# Redesigning a minibinder against an Erysipelotrichaceae nuclease, one mutation at a time

The target is a nuclease from an Erysipelotrichaceae bacterium; the sequence used may be one domain of it.

Target sequence: MNFVTYFTYKAVLNKIVDADTLDATLDLGFSVFKKVRCRLAGINAPELSTPEGKIAKQFLIETLPLNSEITVESKGYDKYGRSIAVIYFNGESINKKLLDTGHAVPYI

Starting minibinder: LRRLIRRLERLRMSAIRALRYYWERYARYQRQQQQGGSQQVRQQMQRDSRIKEALRQMIVALTRMIEALEAML

A model of the two together, with the target as the first chain:
């Protein structure tokens, strides 16, 4: 049985940790807010210690202004409590943009 | 036209797998350099960096080609 889940939230971007990890404050409604660490779903970026990882992080910083409004579509949580998520900014998937620019690859 | 798209998608996947391999190899060489590396390892890392950039650019180009062809459907 396939379920469609609608765990999509308006959020404010707090911090970019690396090219596939960021922190955001989710608006849960009723003036309830939750800070979550998001792992970008479906992609894998180079390690931050590498030149490619630093370049990918910088690309994300230039694409997503801190404190901007983003949309977080949560697909679930990993064993570390991170939200596995698709991130939208201005209606565009950031996960897809990282793939399309070669800064990330599909997670196998 | 769909056959061409599928062929381009396969090529892009091959480039993605290659890029992942060179990302992982570069990380291994970085650890070696921190533990007492060599000029040969540094030279290989420089060659690998050029290969990684070429693969990234190839992935971008293939993605744009696939999108353009899909828009014709």
């Amino acid at each position: 049985m396939n379920f469609v889940t609608y765990f999509t939230y308006k959020a404010v971007l707090n911090k970019i940790v690396d090219a596939d990890t960021l922190d955001a404050t989710l608006d849960l409604g009723f003036s309830v807010f939750k800070k979550v660490r998001c792992r970008l779903a479906g992609i894998n970026a180079p390690e931050l210690s590498t030149p490619e990882g630093k370049i990918a992080k910088q690309f994300l910083i230039e694409t997503l202004p801190l404190n901007s409004e983003i949309t977080v579509e949560s697909k679930g949580y990993d064993k570390y409590g991170r939200s596995i998520a698709v991130i939208y900014f201005n209606g565009e998937s950031i996960n897809k943009k990282l793939l399309d620019t070669g800064h990330a690859v599909p997670y196998i | 036209l769909r056959r061409l798209i599928r062929r381009l998608e396969r090529l892009r996947m091959s480039a993605i797998r290659a890029l992942r391999y060179y990302w992982e190899r570069y990380a291994r060489y970085q650890r070696q350099q921190q533990q007492g590396g060599s000029q040969q390892v540094r030279q290989q890392m420089q060659r690998d960096s050029r290969i990684k950039e070429a693969l990234r650019q190839m992935i971008v180009a293939l993605t744009r080609m696939i999108e353009a062809l899909e828009a014709m459907l």

Every structure described here, and every stated effect on binding, comes from a structure prediction model and not from a laboratory test.

## 1. Ser49→His

This mutation, at the start of the binder's helix 2, is predicted to be harmful, so the starting design remains the parent. In the parent, the binder's Ser49 makes only marginal contact with the target's Glu52. With histidine there, the model no longer settles on a reliable placement of the binder, so no replacement contacts can be read. The bulkier ring may be hard to fit at this spot, but the contacts alone don't explain the result.

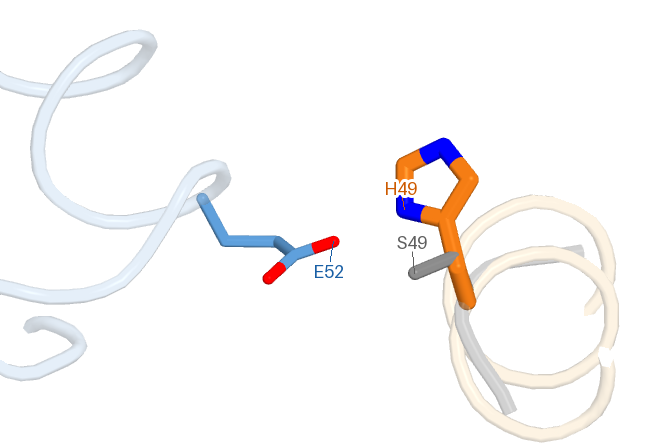
Close-up of Ser49→His laid onto the parent's pose, with the old side chain in gray, the new one in orange and the target's Glu52 in blue. Here and below, any dashes link polar atoms that lie close in one sampled model; some don't hold up in repeat predictions, and the text doesn't count them.

## 2. Arg20→Phe

Predicted affinity is lower for this candidate, and the parent is kept. Arg20 sits on helix 1, where its side chain hydrogen-bonds to the backbone of the target's Pro106, in the loop near the end of the chain. Phenylalanine brings a ring of reasonable size but cannot make a side-chain hydrogen bond. The model finds no dependable pose for it. A likely reason is the loss of that polar link.

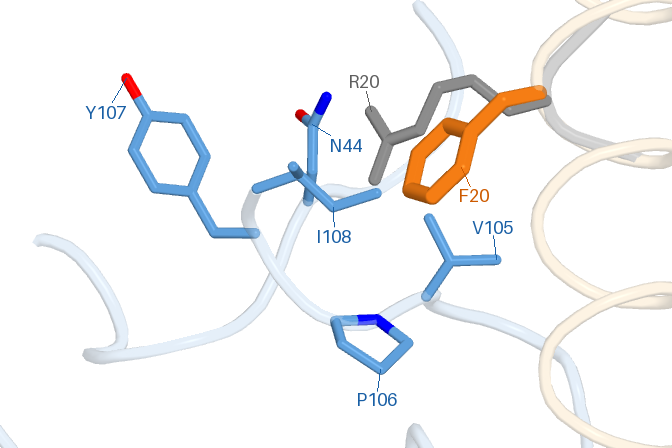
Close-up of Arg20→Phe laid onto the parent's pose, with the target's Asn44, Val105, Pro106, Tyr107 and Ile108.

## 3. Trp23→Glu

The glutamate candidate comes out behind in the prediction, and the parent stands. Trp23, in the middle of helix 1, lies against the target's Ala45, Pro46, Ala104 and Val105, a mostly nonpolar surface formed by two loops. Glutamate is smaller, charged and has no aromatic ring. Its binding pose is too uncertain to read. Presumably a negative charge is a poor substitute for a broad hydrophobic side chain on such a surface.

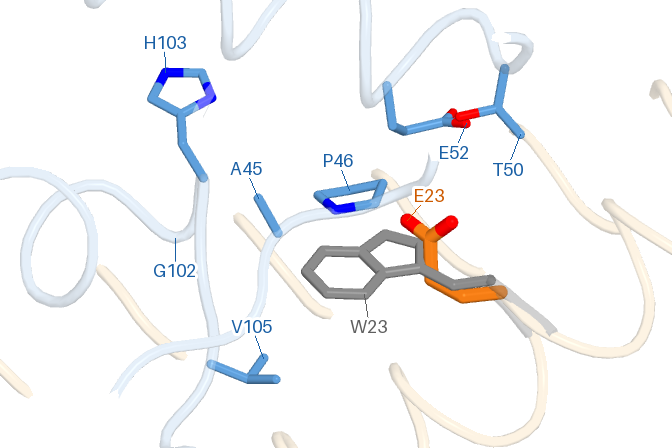
Close-up of Trp23→Glu laid onto the parent's pose, with the target's Ala45, Pro46, Thr50, Glu52, Gly102, His103 and Val105.

## 4. Tyr26→Ile

This one is also predicted to be harmful, and the parent does not change. Tyr26, one helical turn beyond Trp23, rests against the target's Thr50 and Pro51. Isoleucine keeps some hydrophobic bulk but gives up the tyrosine's ring and hydroxyl, and the model cannot place the resulting binder with confidence. One possible reason is that this spot, beside a threonine and close to Glu52, suits a side chain with some polar character.

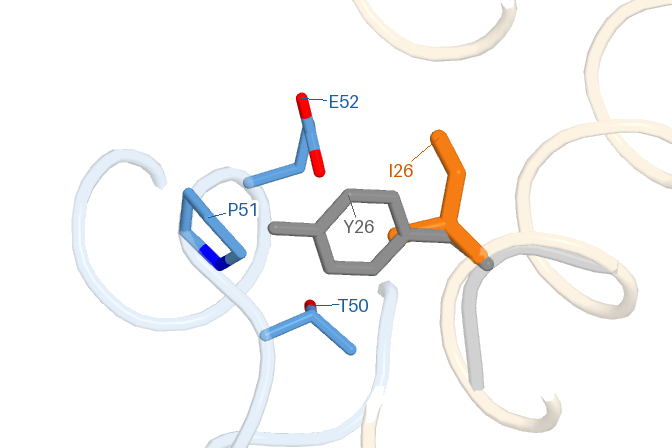
Close-up of Tyr26→Ile laid onto the parent's pose, with the target's Thr50, Pro51 and Glu52.

## 5. Thr63→Ser

Predicted affinity is much higher with serine, and this candidate becomes the new parent. Position 63 is on helix 2, facing the target's Asp100. Threonine only packs against that aspartate; serine still does, and its side chain also hydrogen-bonds to the aspartate's backbone.

Other contacts shift as well. The binder's Arg12 forms a salt bridge with Asp100, Arg20 now packs on Val105, and Ile59 reaches Gly102. Glu67 gives up its salt bridge with the target's Lys96, but also its unfavorable closeness to Asp100. Serine's smaller size may let the helix settle differently here, though the contacts cannot say which of these changes matters most.

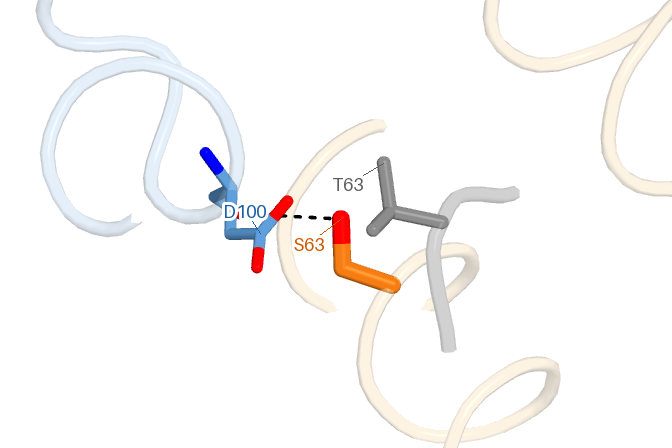
Close-up of Thr63→Ser, with the target's Asp100.

## 6. Ser49→His

Tried again in the new parent, histidine at position 49 still comes out behind in the prediction, and the parent is retained. This time the pose can be read. Where Ser49 hardly meets the target's Glu52, His49 forms a hydrogen bond with it. That new bond evidently does not make up for whatever the larger side chain costs, and the listed contacts do not show what that cost is.

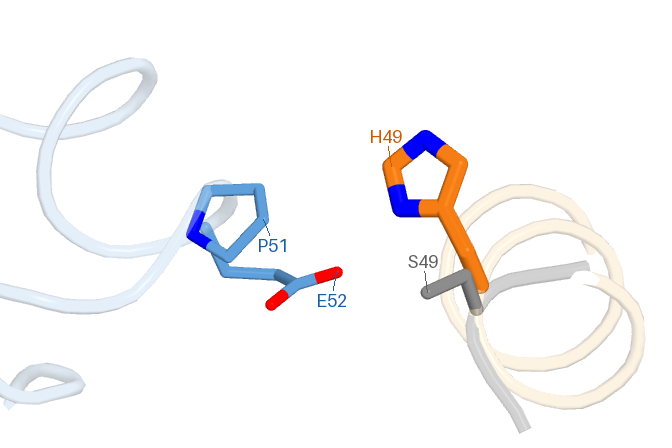
Close-up of Ser49→His in the newer parent, with the target's Pro51 and Glu52.

## 7. Trp23→Asp

Predicted affinity is much lower, and the parent is unchanged. In this parent, Trp23 covers the target's Ala45, Pro46, His103, Ala104 and Val105. Aspartate is shorter than the glutamate tried earlier and carries the same negative charge. Again the model offers no trustworthy pose. The likely reason is also the same: a small charged group cannot replace a large aromatic one against mainly nonpolar neighbors.

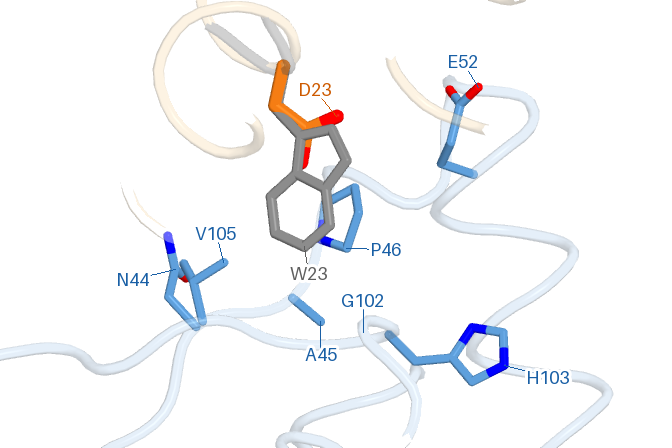
Close-up of Trp23→Asp laid onto the parent's pose, with the target's Asn44, Ala45, Pro46, Glu52, Gly102, His103 and Val105.

## 8. Ile16→Tyr

With tyrosine at position 16 the candidate comes out far ahead in the prediction, and it takes over as parent. Ile16, on helix 1, packs on the target's Val105 and Pro106. Tyr16 keeps both of those contacts, extends to Leu99, and uses its side chain to hydrogen-bond to the leucine's backbone. Nearby, the binder's Met13 now touches Pro106 and Leu19 touches Val105. Tyrosine plausibly suits this site because it joins a large hydrophobic ring to a polar hydroxyl.

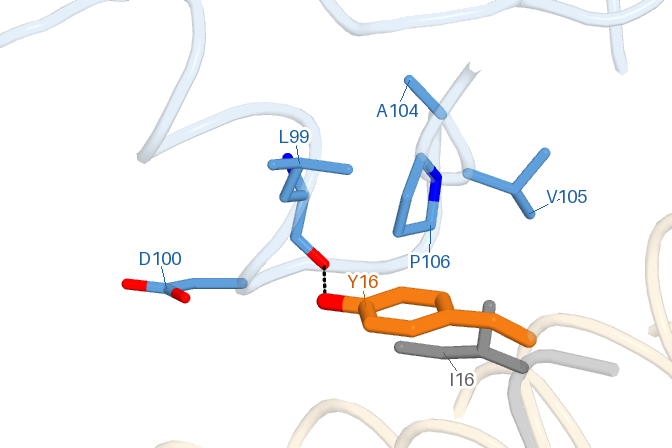
Close-up of Ile16→Tyr, with the target's Leu99, Asp100, Ala104, Val105 and Pro106.

## 9. Lys52→Ser

This mutation is predicted to be helpful, and the candidate is carried forward as the parent. Lys52, near the start of helix 2, packs on the target's Glu52 and forms a salt bridge with it. Serine keeps the packing but loses the charge pairing, which by itself would suggest a weaker interface.

The gains lie next door. The binder's Ser49 now hydrogen-bonds to the target's Glu52, while the binder's Gln30 packs on the target's Ser49 and hydrogen-bonds to its side chain. Removing the long lysine may make room for these polar contacts, though that is only an inference.

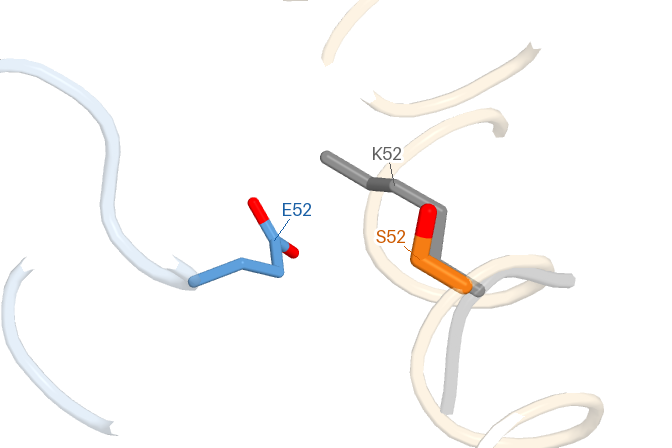
Close-up of Lys52→Ser, with the target's Glu52.

## 10. Tyr16→Ile

Putting isoleucine back at position 16 lowers predicted affinity, so Tyr16 stays in the parent. Ile16 still packs on the target's Val105 and Pro106, but the contact with Leu99 and the hydrogen bond to its backbone are gone. Met13 and Leu19 also lose their contacts with Pro106 and Val105. Arg20 regains a hydrogen bond to the backbone of Pro106, which is not enough to compensate. Taken with the earlier swap, this supports a real preference for tyrosine in the model.

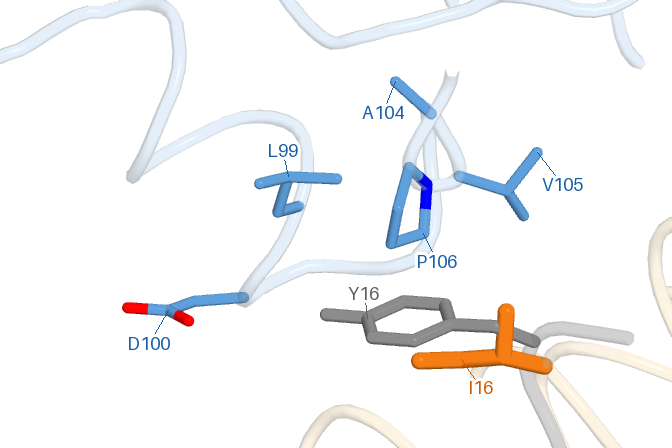
Close-up of Tyr16→Ile, with the target's Leu99, Asp100, Ala104, Val105 and Pro106.

## 11. Ile59→Tyr

The tyrosine candidate falls far behind in the prediction, and the parent is kept. Ile59, on helix 2, packs on the target's Gly102, and Tyr59 does so too. The damage appears elsewhere: Arg12 loses its salt bridge with Asp100, Met13 its contact with Pro106, and Arg20 its contact with Val105. The larger ring probably crowds this part of the interface and disturbs its neighbors.

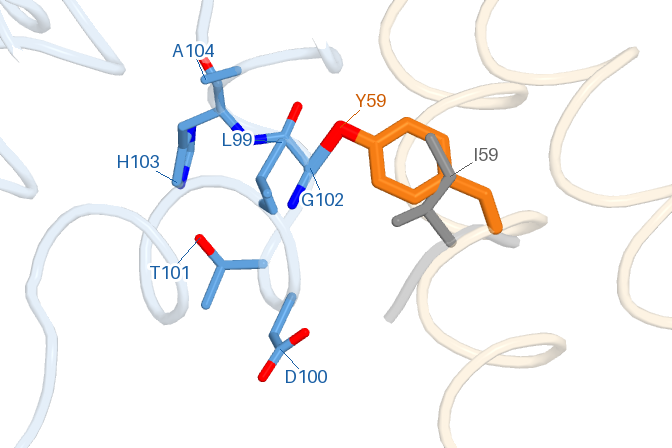
Close-up of Ile59→Tyr, with the target's Leu99, Asp100, Thr101, Gly102, His103 and Ala104.

## 12. Ser63→Thr

Restoring threonine at position 63 is predicted to be harmless, with affinity about level, and the parent keeps its serine. Thr63 still packs on the target's Asp100 but loses the hydrogen bond to its backbone, and Arg12 loses its salt bridge with the same aspartate. Glu67 recovers its salt bridge with Lys96, along with its closeness to Asp100. These exchanges may roughly cancel. The large predicted gain from serine seen earlier therefore seems to depend on the rest of the design.

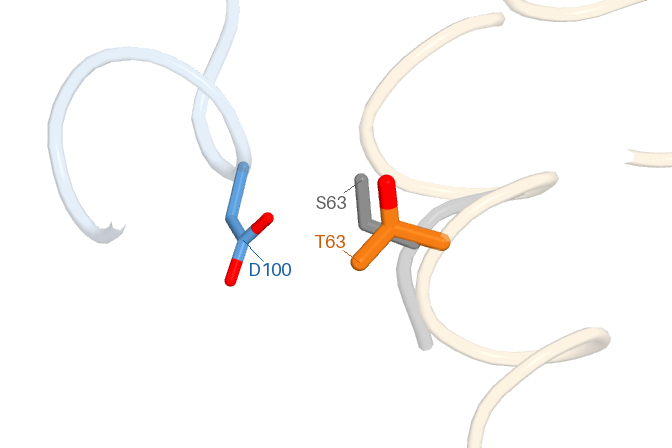
Close-up of Ser63→Thr, with the target's Asp100.

## 13. Ala27→Glu

Predicted affinity hardly moves, and the parent carries on unaltered. Ala27, on helix 1, only grazes the target's Glu47 and Thr50. Glu27 packs on Glu47 and its side chain hydrogen-bonds to that residue's backbone, but this also brings two negative charges close together. The repulsion may offset the new bond.

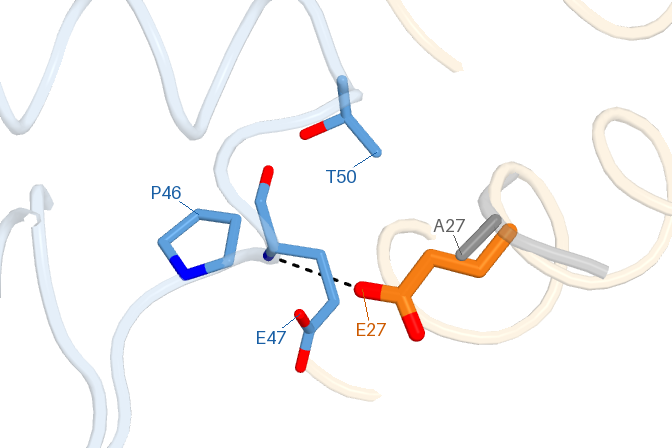
Close-up of Ala27→Glu, with the target's Pro46, Glu47 and Thr50.

## 14. Trp23→Ile

This candidate comes out behind in the prediction, so the tryptophan remains. In the current parent Trp23 spans the target's Ala45, Pro46, Glu52, His103, Ala104 and Val105. Ile23 retains only Pro46 and Glu52, although Arg20 gains a hydrogen bond to the backbone of Pro106. Isoleucine is hydrophobic, so greasiness alone is apparently not enough; it is probably too small to cover the same surface.

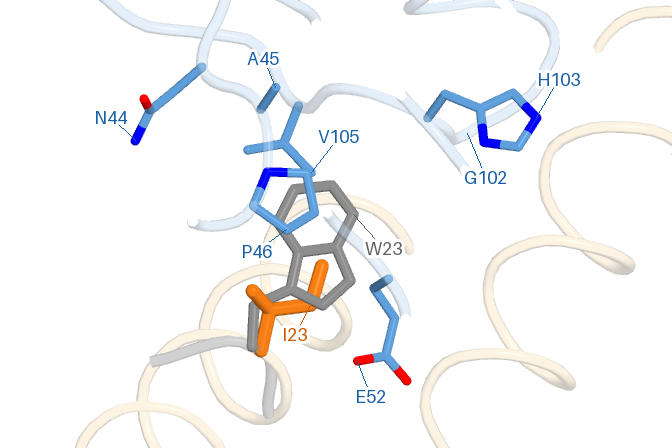
Close-up of Trp23→Ile, with the target's Asn44, Ala45, Pro46, Glu52, Gly102, His103 and Val105.

## 15. Tyr26→Gln

Glutamine at position 26 is predicted to be harmless, neither better nor worse to any clear degree, and the parent stays. Gln26 still packs on the target's Thr50 and Pro51 and adds a hydrogen bond to Glu52, while Ala27 now packs on Glu47. In exchange, the binder's Gln30 loses its hydrogen bonds to the target's Ser49. Unlike isoleucine, glutamine can form polar contacts here, which may be why it is tolerated.

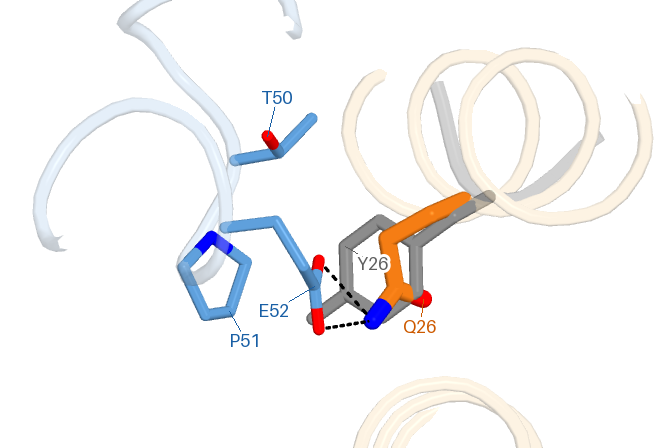
Close-up of Tyr26→Gln, with the target's Thr50, Pro51 and Glu52.

## 16. Ala27→Arg

This mutation leaves predicted affinity essentially level, and the parent is not replaced. Arg27 packs properly on the target's Glu47 and Thr50, which Ala27 only skims, but no salt bridge to Glu47 appears. Gln30 meanwhile loses its packing on the target's Ser49. The modest gain and loss may balance.

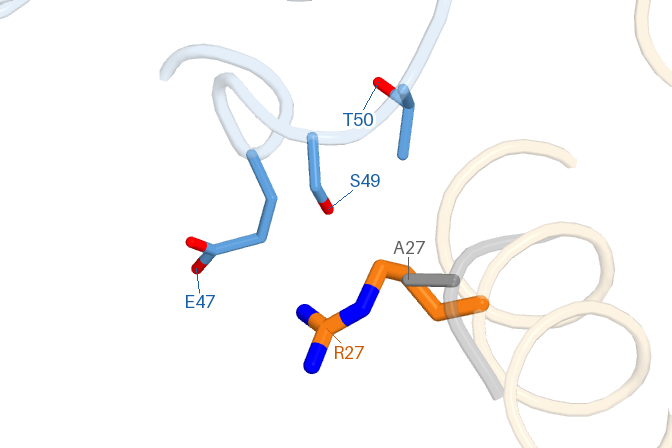
Close-up of Ala27→Arg, with the target's Glu47, Ser49 and Thr50.

## 17. Arg56→Tyr

Predicted affinity drops sharply, and the parent holds. Arg56, on helix 2, packs on the target's Gly102 and His103, and its side chain hydrogen-bonds to the backbone of Thr101. Tyrosine is uncharged and shorter in reach, and the model gives it no reliable pose. The loss of arginine's long, polar side chain is the likeliest reason.

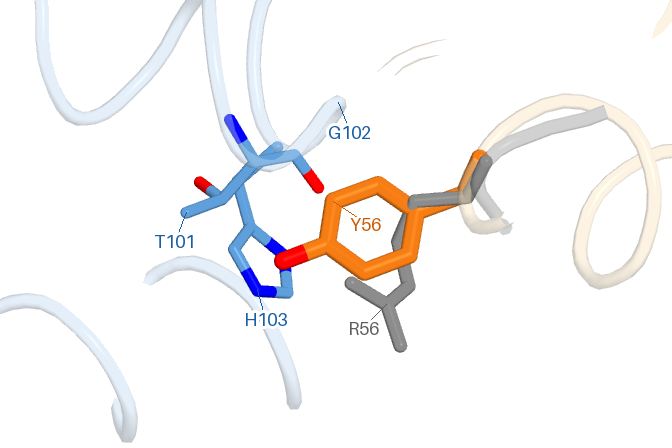
Close-up of Arg56→Tyr laid onto the parent's pose, with the target's Thr101, Gly102 and His103.

## 18. Arg12→Lys

Lysine at position 12 is predicted to be harmless, with no real change in affinity, and the parent again stays. Arg12, near the start of helix 1, forms a salt bridge with the target's Asp100, and Lys12 forms one as well. Both side chains are long and positively charged, which probably explains why they are interchangeable here.

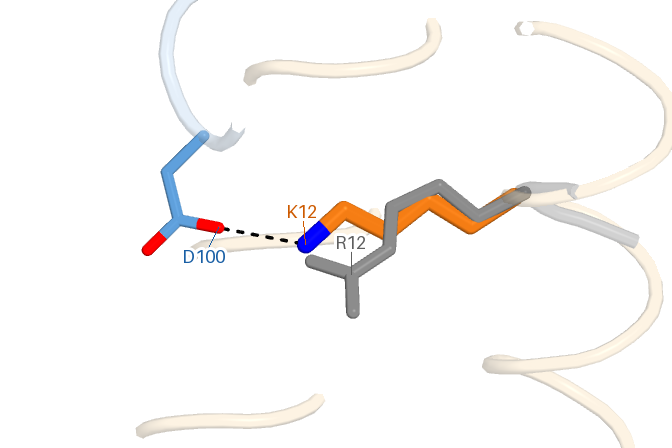
Close-up of Arg12→Lys, with the target's Asp100.

## The final design

The best candidate is the parent that emerged from Lys52→Ser. It combines Thr63→Ser, Ile16→Tyr and Lys52→Ser, and its predicted affinity is far higher than that of the starting design.

Final minibinder: LRRLIRRLERLRMSAYRALRYYWERYARYQRQQQQGGSQQVRQQMQRDSRISEALRQMIVALSRMIEALEAML

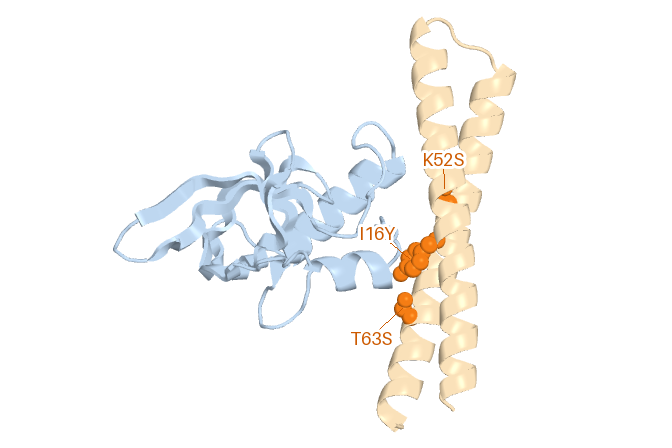
The whole final complex, with the target in pale blue, the binder in pale orange and the side chains that differ from the start as orange spheres.

## What this target wants from a binder

The predictions favor two helices that grip the target's loops around Ala45 to Thr50 and Gly102 to Pro106, together with the helical residues beside them. Position 23 is the clearest anchor: it calls for tryptophan, since acidic residues and the smaller isoleucine all do worse. Position 16 favors tyrosine, which is ahead of isoleucine in both directions of the swap.

Arginine is favored at positions 20 and 56, near Pro106 and Thr101, though each was tested against only one aromatic replacement. Position 12 accepts either arginine or lysine opposite Asp100. At position 59, isoleucine is preferred to the bulkier tyrosine.

Other sites are more forgiving. Position 26 takes tyrosine or glutamine but not isoleucine, and position 27 shows no clear preference among alanine, glutamate and arginine. Near the target's Glu52, small serines at positions 49 and 52 are favored, even though histidine or lysine there can contact that glutamate directly. At position 63, serine helps greatly in one setting and matters little in another, so its value remains uncertain.

What to avoid, on these predictions, is negative charge or lost bulk at position 23, extra bulk at positions 49 and 59, and the assumption that one added hydrogen bond or salt bridge will improve the whole interface.